Student: The target is the small subunit of N,N-dimethylformamidase from Burkholderiales: MYEIQPEDAELLKHFRTTTTKNRPLKLNRLLNRLRMEPMAGKQVIVCTKPYSEYAIGRLGEGRGDPVELAPQRYAKLADAQWALLKIRWAIHSPYPWPSDLD

The starting design is a 93-residue minibinder: NEPEGAVYGSAAELLAALRRLLDEFRGQRAAARTLFHQRTILMFFEEEAEFFSDMVDYYLRAGVTSPEFREAVEVFREFLRGVEEFREEIRRQ

The two are predicted to dock like this:
């Protein structure tokens, strides 16, 4: 399994300016590593209004358990994705979120 | 010979992960009772499909042809068929 390196924090700045078609291999590897957690309790993006409102939800501990929504809402998917990336970085990485990205 | 860009270290690890994915997809699909829950699960598994597509591609580019990898590809194809079926079920509602 890929181990997150301190230099990987420098890749995060490229997240908002790249798409899945043009992401550098190292950034894509990091993003894929940051998604690696068990489904029970995993934080995910939830569409609360089609194409217009998103939230961060947490999958239930058991199958069929309701998805628990955090209170924050996002008008743009990209903003929800950014917030989720910060959460995943905090979960998987021992390194601080770079302050210059806020 | 570890595939560049892959987060799994072996085809056996990839296969095990894909088997868990397929099993979890089937369980979540069967248990989701509301349209809202079904759409949430679909969105989640569509993202997982993109992730595992990358993993399969990295192994292919590395020239891996082991029996474990061939089985991993078959399991992944079965998962993708299931996601497509689920998307269509949701669309018809």
């Amino acid at each position: 399994m890929y181990e997150i390196q301190p230099e990987d924090a420098e890749l995060l700045k490229h997240f908002r300016t790249t798409t899945t078609k043009n992401r550098p291999l190292k950034l894509n590897r990091l993003l894929n590593r940051l998604r690696m957690e068990p489904m029970a309790g995993k934080q995910v993006i939830v569409c609360t209004k089609p194409y217009s409102e998103y939230a961060i939800g947490r999958l239930g501990e058991g199958r069929g358990d309701p998805v628990e929504l955090a209170p924050q809402r996002y008008a743009k998917l990209a903003d929800a994705q950014w917030a989720l990336l910060k959460i995943r970085w905090a979960i998987h990485s021992p390194y601080p979120w770079p302050s210059d990205l806020d | 010979n570890e595939p560049e860009g892959a987060v799994y270290g072996s085809a056996a690890e990839l296969l095990a992960a894909l088997r868990r994915l397929l099993d979890e997809f089937r369980g979540q699909r069967a248990a989701a009772r509301t349209l809202f829950h079904q759409r949430t699960i679909l969105m989640f598994f569509e993202e997982e499909a993109e992730f595992f597509s990358d993993m399969v591609d990295y192994y292919l580019r590395a020239g891996v042809t082991s029996p474990e990898f061939r089985e991993a590809v078959e399991v992944f194809r079965e998962f993708l068929r299931g996601v497509e079926e689920f998307r269509e079920e949701i669309r018809r509602q």

Where do they meet?

Tutor: The binder's helix 2 runs from the target's strand residues Val44 to Val46 across to its helical Asn28, Asn32 and Arg35. Helix 1 meets target loop residues Met39 and Arg63, and the binder's N-terminal loop rests on target Tyr2 and Met36. Nothing here is measured: the structures are predicted, and each outcome comes from scoring their interfaces.

Student: The first trial on the binder is Asp23Leu + Phe45Leu. Asp23 in helix 1 forms a salt bridge with target Arg63, and Phe45 in helix 2 lies against target Met39. What happens?

Tutor: Predicted affinity is about the same, so the start remains the template, our running best. Leu23 has no stable partner, Leu45 only grazes Met39, and binder Glu24 trades its Arg63 salt bridge for a hydrogen bond to the Met39 backbone. New contacts may offset the losses.

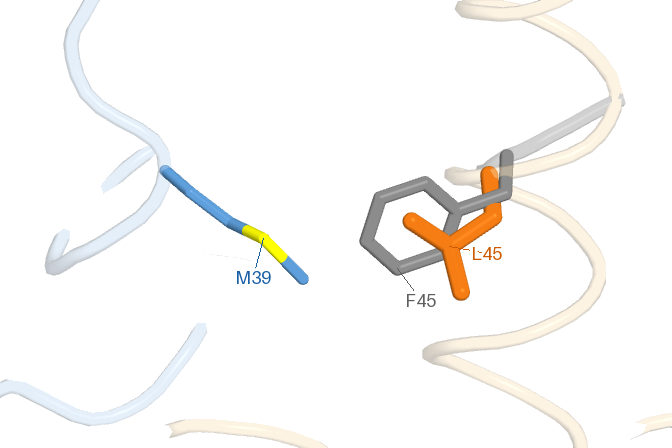
Phe45Leu beside target Met39, with the old side chain gray, the new one orange and the target blue. These views use one predicted model apiece and draw its polar contacts as dashes; the discussion ignores those that don't recur across predictions.

Student: What about Ile41Tyr + Phe44Trp in helix 2? Ile41 brushes target Leu59, while Phe44 sits among target Met39, Lys42, Val44 and Leu59.

Tutor: Computed binding holds level, and neither is kept. Trp44 retains those four partners, while Tyr41 contacts target Met39 and Leu59 and hydrogen-bonds to the Gly60 backbone. The contacts don't explain why this brings no gain.

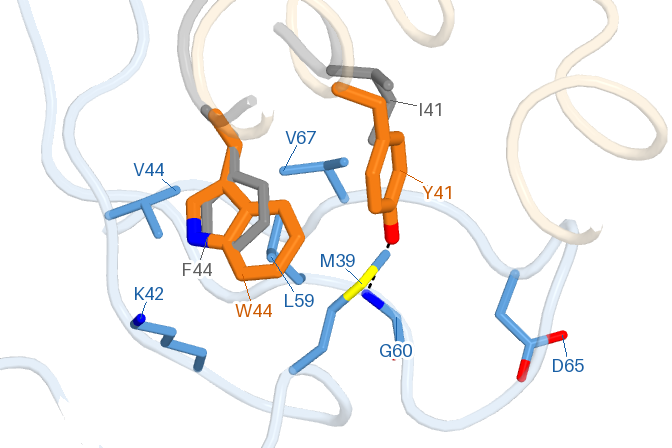
Ile41Tyr + Phe44Trp with target Met39, Lys42, Val44, Leu59 and Gly60.

Student: And Glu24Asp? In helix 1, Glu24 touches target Met39 and pairs with Arg63.

Tutor: It ties with the template, which stays. Asp24 preserves both interactions, so a shorter acid apparently serves equally well.

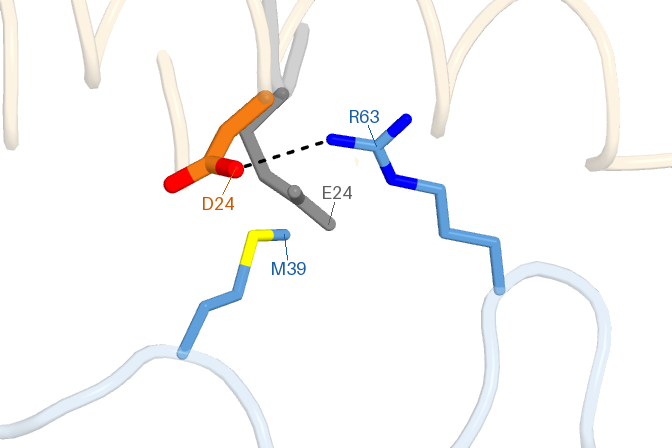
Glu24Asp with target Met39 and Arg63.

Student: Met43 in helix 2 rests on target Ile45. How does Met43Trp fare?

Tutor: Predicted affinity hardly moves. Trp43 lies on target Cys47 instead, perhaps exchanging one hydrophobic contact for an equivalent one.

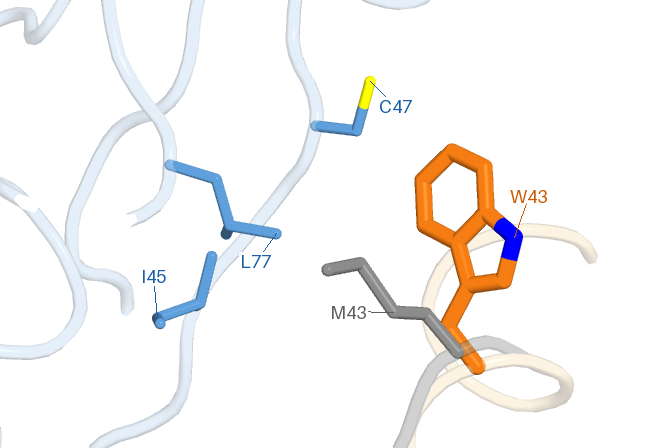
Met43Trp with target Ile45, Cys47 and Leu77.

Student: Further along that helix, Glu50 just reaches target Thr20. What does Glu50Gln do?

Tutor: Computed binding is essentially unchanged. Gln50 makes no lasting contact, suggesting that this charge contributes little.

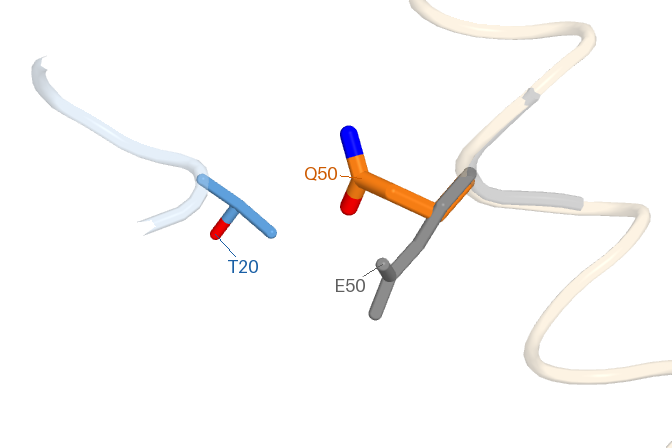
Glu50Gln with target Thr20.

Student: Next is Phe51Gly. This helix 2 ring lies against target Asn32 and Arg35.

Tutor: Predicted affinity increases greatly, and this becomes the template. Gly51 scarcely contacts either residue, but binder Glu47 gains a salt bridge with target Arg88, while binder Val7 and Tyr58 lose some contacts. Phenylalanine may fit this polar patch poorly, so that removing it lets the helix settle differently.

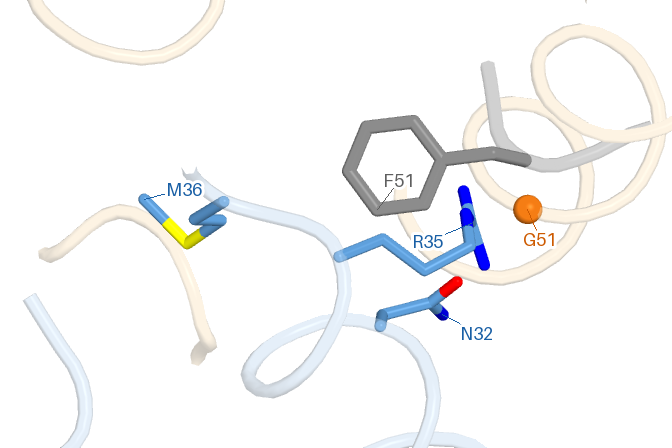
Phe51Gly with target Asn32, Arg35 and Met36.

Student: What of Gln28Trp + Tyr58Glu? Gln28 in helix 1 touches target Met39 and Arg63, and Tyr58 in helix 2 now lacks a stable partner.

Tutor: The pair is superior by the score and joins the template. Trp28 adds target Leu59 to the old contacts, and Glu58 lies against target Leu25 and Arg29, forming a salt bridge with the latter. Binder Asp23 and Glu48 each lose a salt bridge. The broad ring, the new charge pair or both could be responsible.

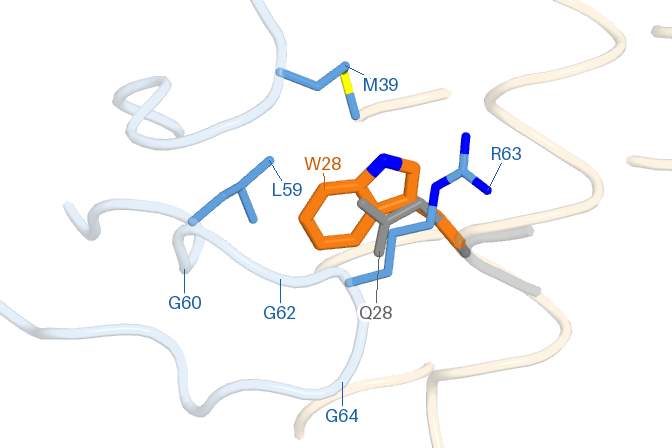
Gln28Trp with target Met39, Leu59 and Arg63.

Student: Then Gly51Asp + Met55Gln, in helix 2? The Gly51 backbone now hydrogen-bonds to target Asn32, which Met55 also leans on.

Tutor: Computed binding goes down. Asp51 pairs with target Arg35, as does binder Glu47, which leaves Arg88, while binder Glu48 loses its Arg35 bridge. Gln55 only skims Asn32. Acids competing for one arginine could be the cost, but so could the thinner packing at 55.

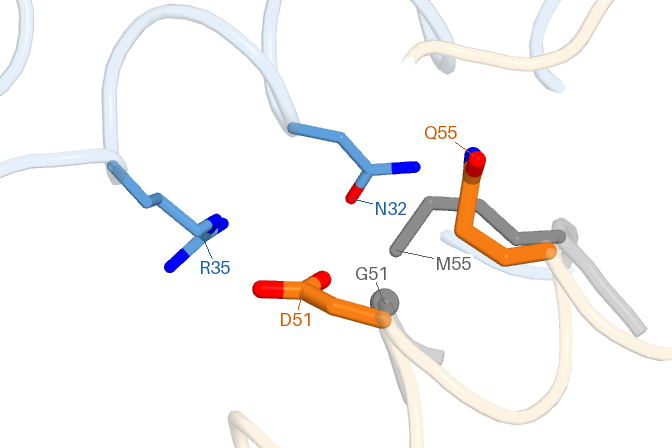
Gly51Asp + Met55Gln with target Asn32 and Arg35.

Student: Glu24 still touches target Met39 and pairs with Arg63. What happens with Glu24Trp?

Tutor: Predicted affinity decreases. Trp24 contacts target Met39 and Ala40 but cannot form the salt bridge, and binder Trp28 and Phe45 both come off Met39. The bulky ring probably displaces its neighbours as well as removing a charge.

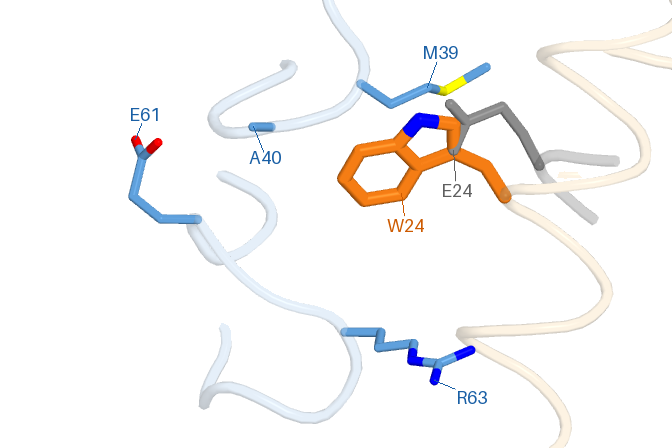
Glu24Trp with target Met39, Ala40 and Arg63.

Student: How about Glu4Asp + Trp28Asp? Glu4, in the loop, makes a backbone hydrogen bond to target Arg29, and Trp28 covers target Met39, Leu59 and Arg63.

Tutor: That variant is inferior by the score. Asp4 keeps the hydrogen bond, while Asp28 pairs with Arg63 but gives up Met39 and Leu59. Lost hydrophobic packing is the likelier cause, though neither substitution is tested alone.

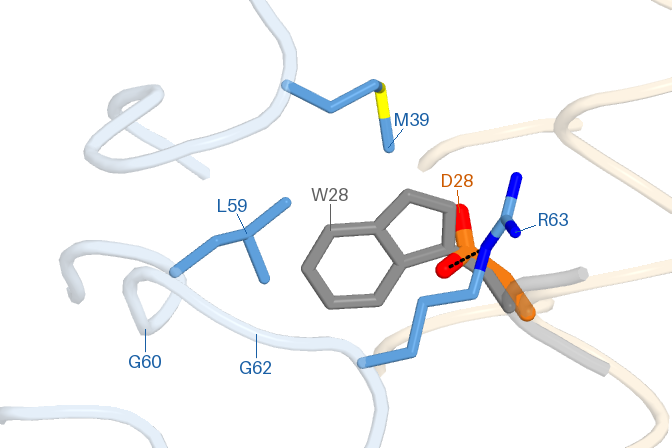
Trp28Asp with target Met39, Leu59 and Arg63.

Student: And Met55Tyr, where the methionine leans on target Asn32?

Tutor: Computed binding goes down sharply. Tyr55 still touches Asn32, but binder Gly51 loses its hydrogen bond there, and Glu58 loses its packing against target Arg29. A rigid ring may prop the helix away where flexible methionine can adapt.

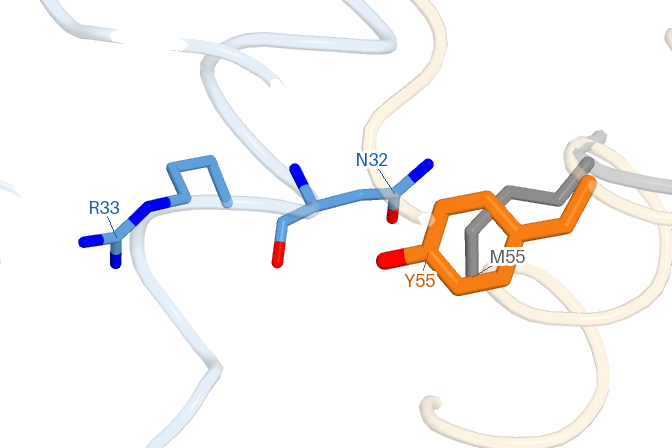
Met55Tyr with target Asn32 and Arg33.

Student: What does Gly51Tyr do, given glycine's backbone bond to target Asn32?

Tutor: Predicted affinity stays about level, so glycine remains. Tyr51 fits against target Leu31, Asn32 and Arg35 and hydrogen-bonds to target Arg23. Size alone therefore cannot explain phenylalanine's poor showing. Perhaps the hydroxyl makes a ring acceptable in these polar surroundings, although the template has also changed in between.

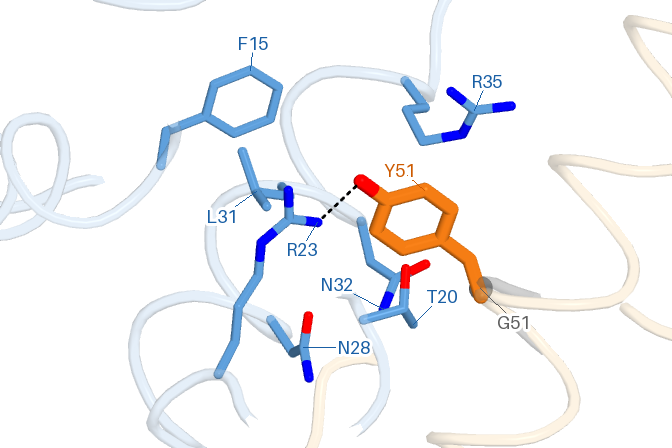
Gly51Tyr with target Arg23, Leu31, Asn32 and Arg35.

Student: Next comes His37Gln + Met43Gly, in helix 2. His37 touches target Gly64, and Met43 touches target Ile45.

Tutor: The score barely distinguishes it from the template. Gln37 hydrogen-bonds to the target backbone at Gly64 and Asp65, while Gly43 has no regular contact. Either the effects cancel or both positions matter little.

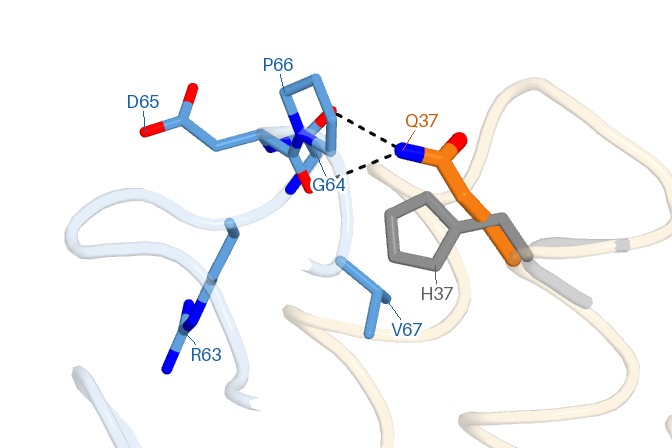
His37Gln with target Gly64 and Asp65.

Student: Glu50 now rests against target Thr20. What about Glu50Met?

Tutor: There is no real change in computed binding. Met50 only brushes Thr20, and with glutamine also tolerated, this looks like a permissive edge position.

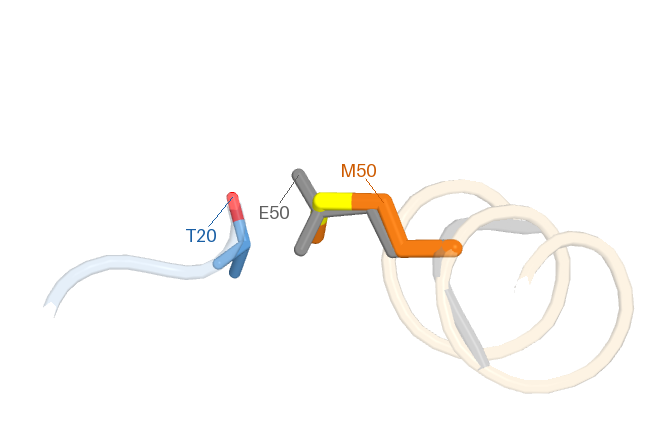
Glu50Met with target Thr20.

Student: And Asp54Thr? In helix 2, Asp54 makes only glancing contact with target Asn28 and Asn32.

Tutor: Computed binding goes up, and Thr54 enters the template. It nestles against Asn28 and hydrogen-bonds to Asn32. A methyl group and a hydroxyl plausibly suit these neutral amides better than a carboxylate, which is costly to remove from water.

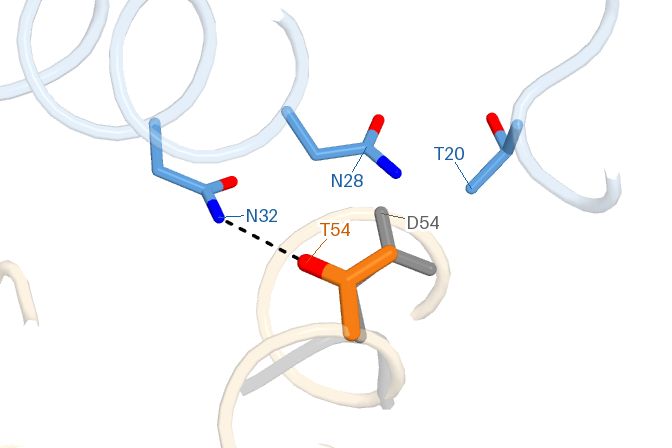
Asp54Thr with target Thr20, Asn28 and Asn32.

Student: How does Ala6Leu + Glu24Asn compare? Ala6 in the loop grazes target Arg29, and Glu24 holds target Met39 and Arg63.

Tutor: By the score, it is inferior. Leu6 merely skims target Met1, Tyr2 and Arg29, and Asn24 keeps Met39 without the salt bridge. The lost charge is a reasonable suspect, since aspartate is tolerated here and tryptophan is not. Still, Leu6 may contribute, and the first trial loses that bridge at no net cost.

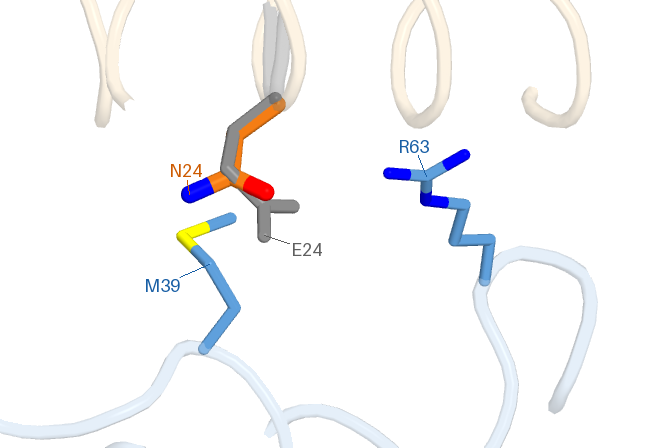
Glu24Asn with target Met39 and Arg63.

Student: Glu48 in helix 2 forms a salt bridge with target Arg35. What follows from Glu48Ile?

Tutor: Predicted affinity decreases. Ile48 lies against Arg35, and binder Glu47 takes up the charge pairing, but the binder's loop loses its backbone bonds to target Arg29 and its packing with Tyr2. An acid at 48 may help keep the whole binder in position.

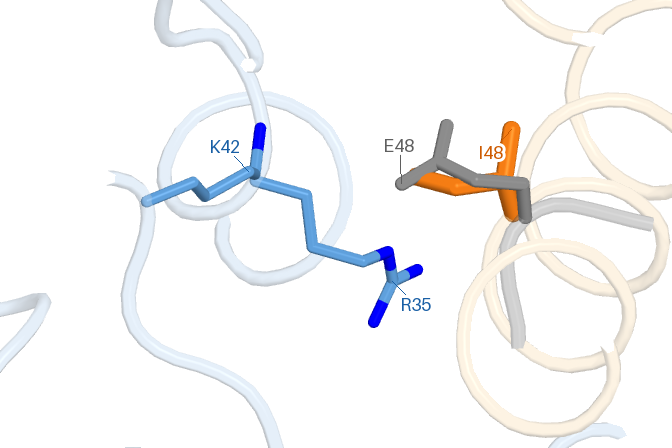
Glu48Ile with target Arg35 and Lys42.

Student: What about Glu4Arg + Val7Lys in that loop? Glu4 bonds through its backbone to target Arg29, and Val7 sits against target Tyr2 and Arg29.

Tutor: This pair is far inferior by the score. Arg4 keeps the backbone bond, but Lys7 shifts to target Asn32 and Met36, and binder Tyr8 comes off Met36. Added positive charge near the target's arginines, disrupted hydrophobic packing or both may account for it.

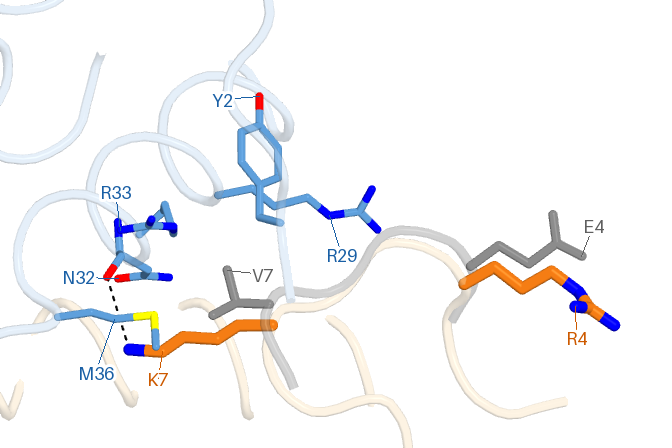
Glu4Arg + Val7Lys with target Tyr2, Arg29, Asn32, Arg33 and Met36.

Student: And Arg20Glu + His37Gln? Arg20 in helix 1 has no consistent target partner, and His37 touches target Gly64.

Tutor: Predicted affinity is much the same, and the template stands. Glu20 also finds no partner, while Gln37 hydrogen-bonds to the Gly64 backbone, apparently an even exchange for histidine's packing.

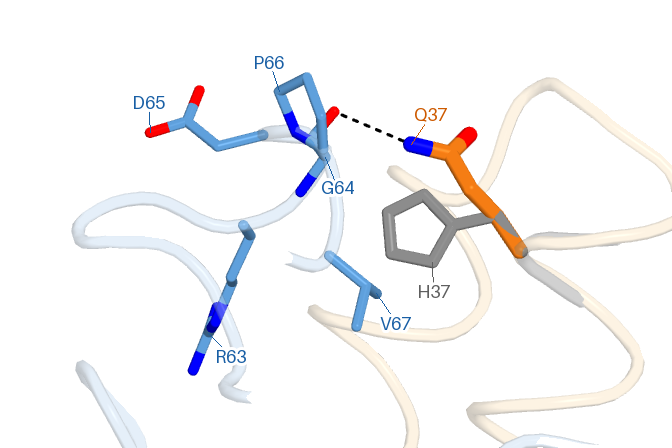
His37Gln with the target segment from Arg63 to Val67.

Student: Which design ranks best overall?

Tutor: The one carrying Gln28Trp + Phe51Gly + Asp54Thr + Tyr58Glu. It is far superior to the start by the score, and its interface is confidently predicted: NEPEGAVYGSAAELLAALRRLLDEFRGWRAAARTLFHQRTILMFFEEEAEGFSTMVDEYLRAGVTSPEFREAVEVFREFLRGVEEFREEIRRQ

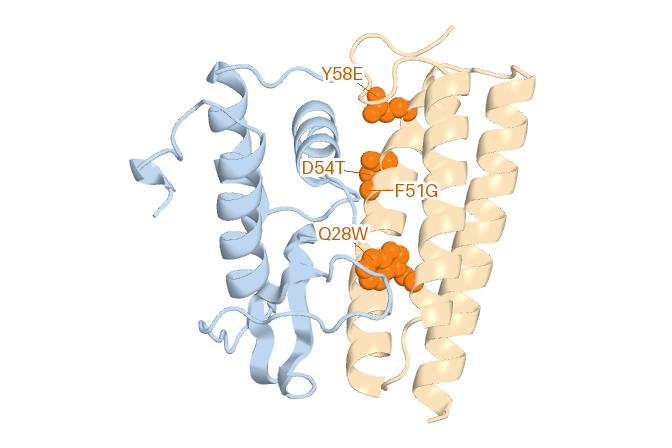
The final complex, with the target pale blue, the binder pale orange and side chains that differ from the start as orange spheres.

Student: So what does this target want from a binder?

Tutor: The predictions favor acids facing its arginines: Glu or Asp at binder position 24 for Arg63, and Glu48 for Arg35. Glu47 pairs with target Arg88 and Glu58 with Arg29, though neither is tested alone. They also favor hydrophobic cover, with Trp28 over target Met39 and Leu59, and Val7 and Tyr8 on target Tyr2 and Met36, although that evidence comes from paired substitutions.

Around target Asn28 and Asn32, they favor Gly or Tyr at 51, a small hydrogen-bonding Thr54 and a flexible Met55. Binder positions 37, 43 and 50 appear tolerant. They argue against Phe51, Tyr55, an uncharged residue at 24 or 48, and the combinations Asp51 with Gln55, Asp4 with Asp28, and Arg4 with Lys7.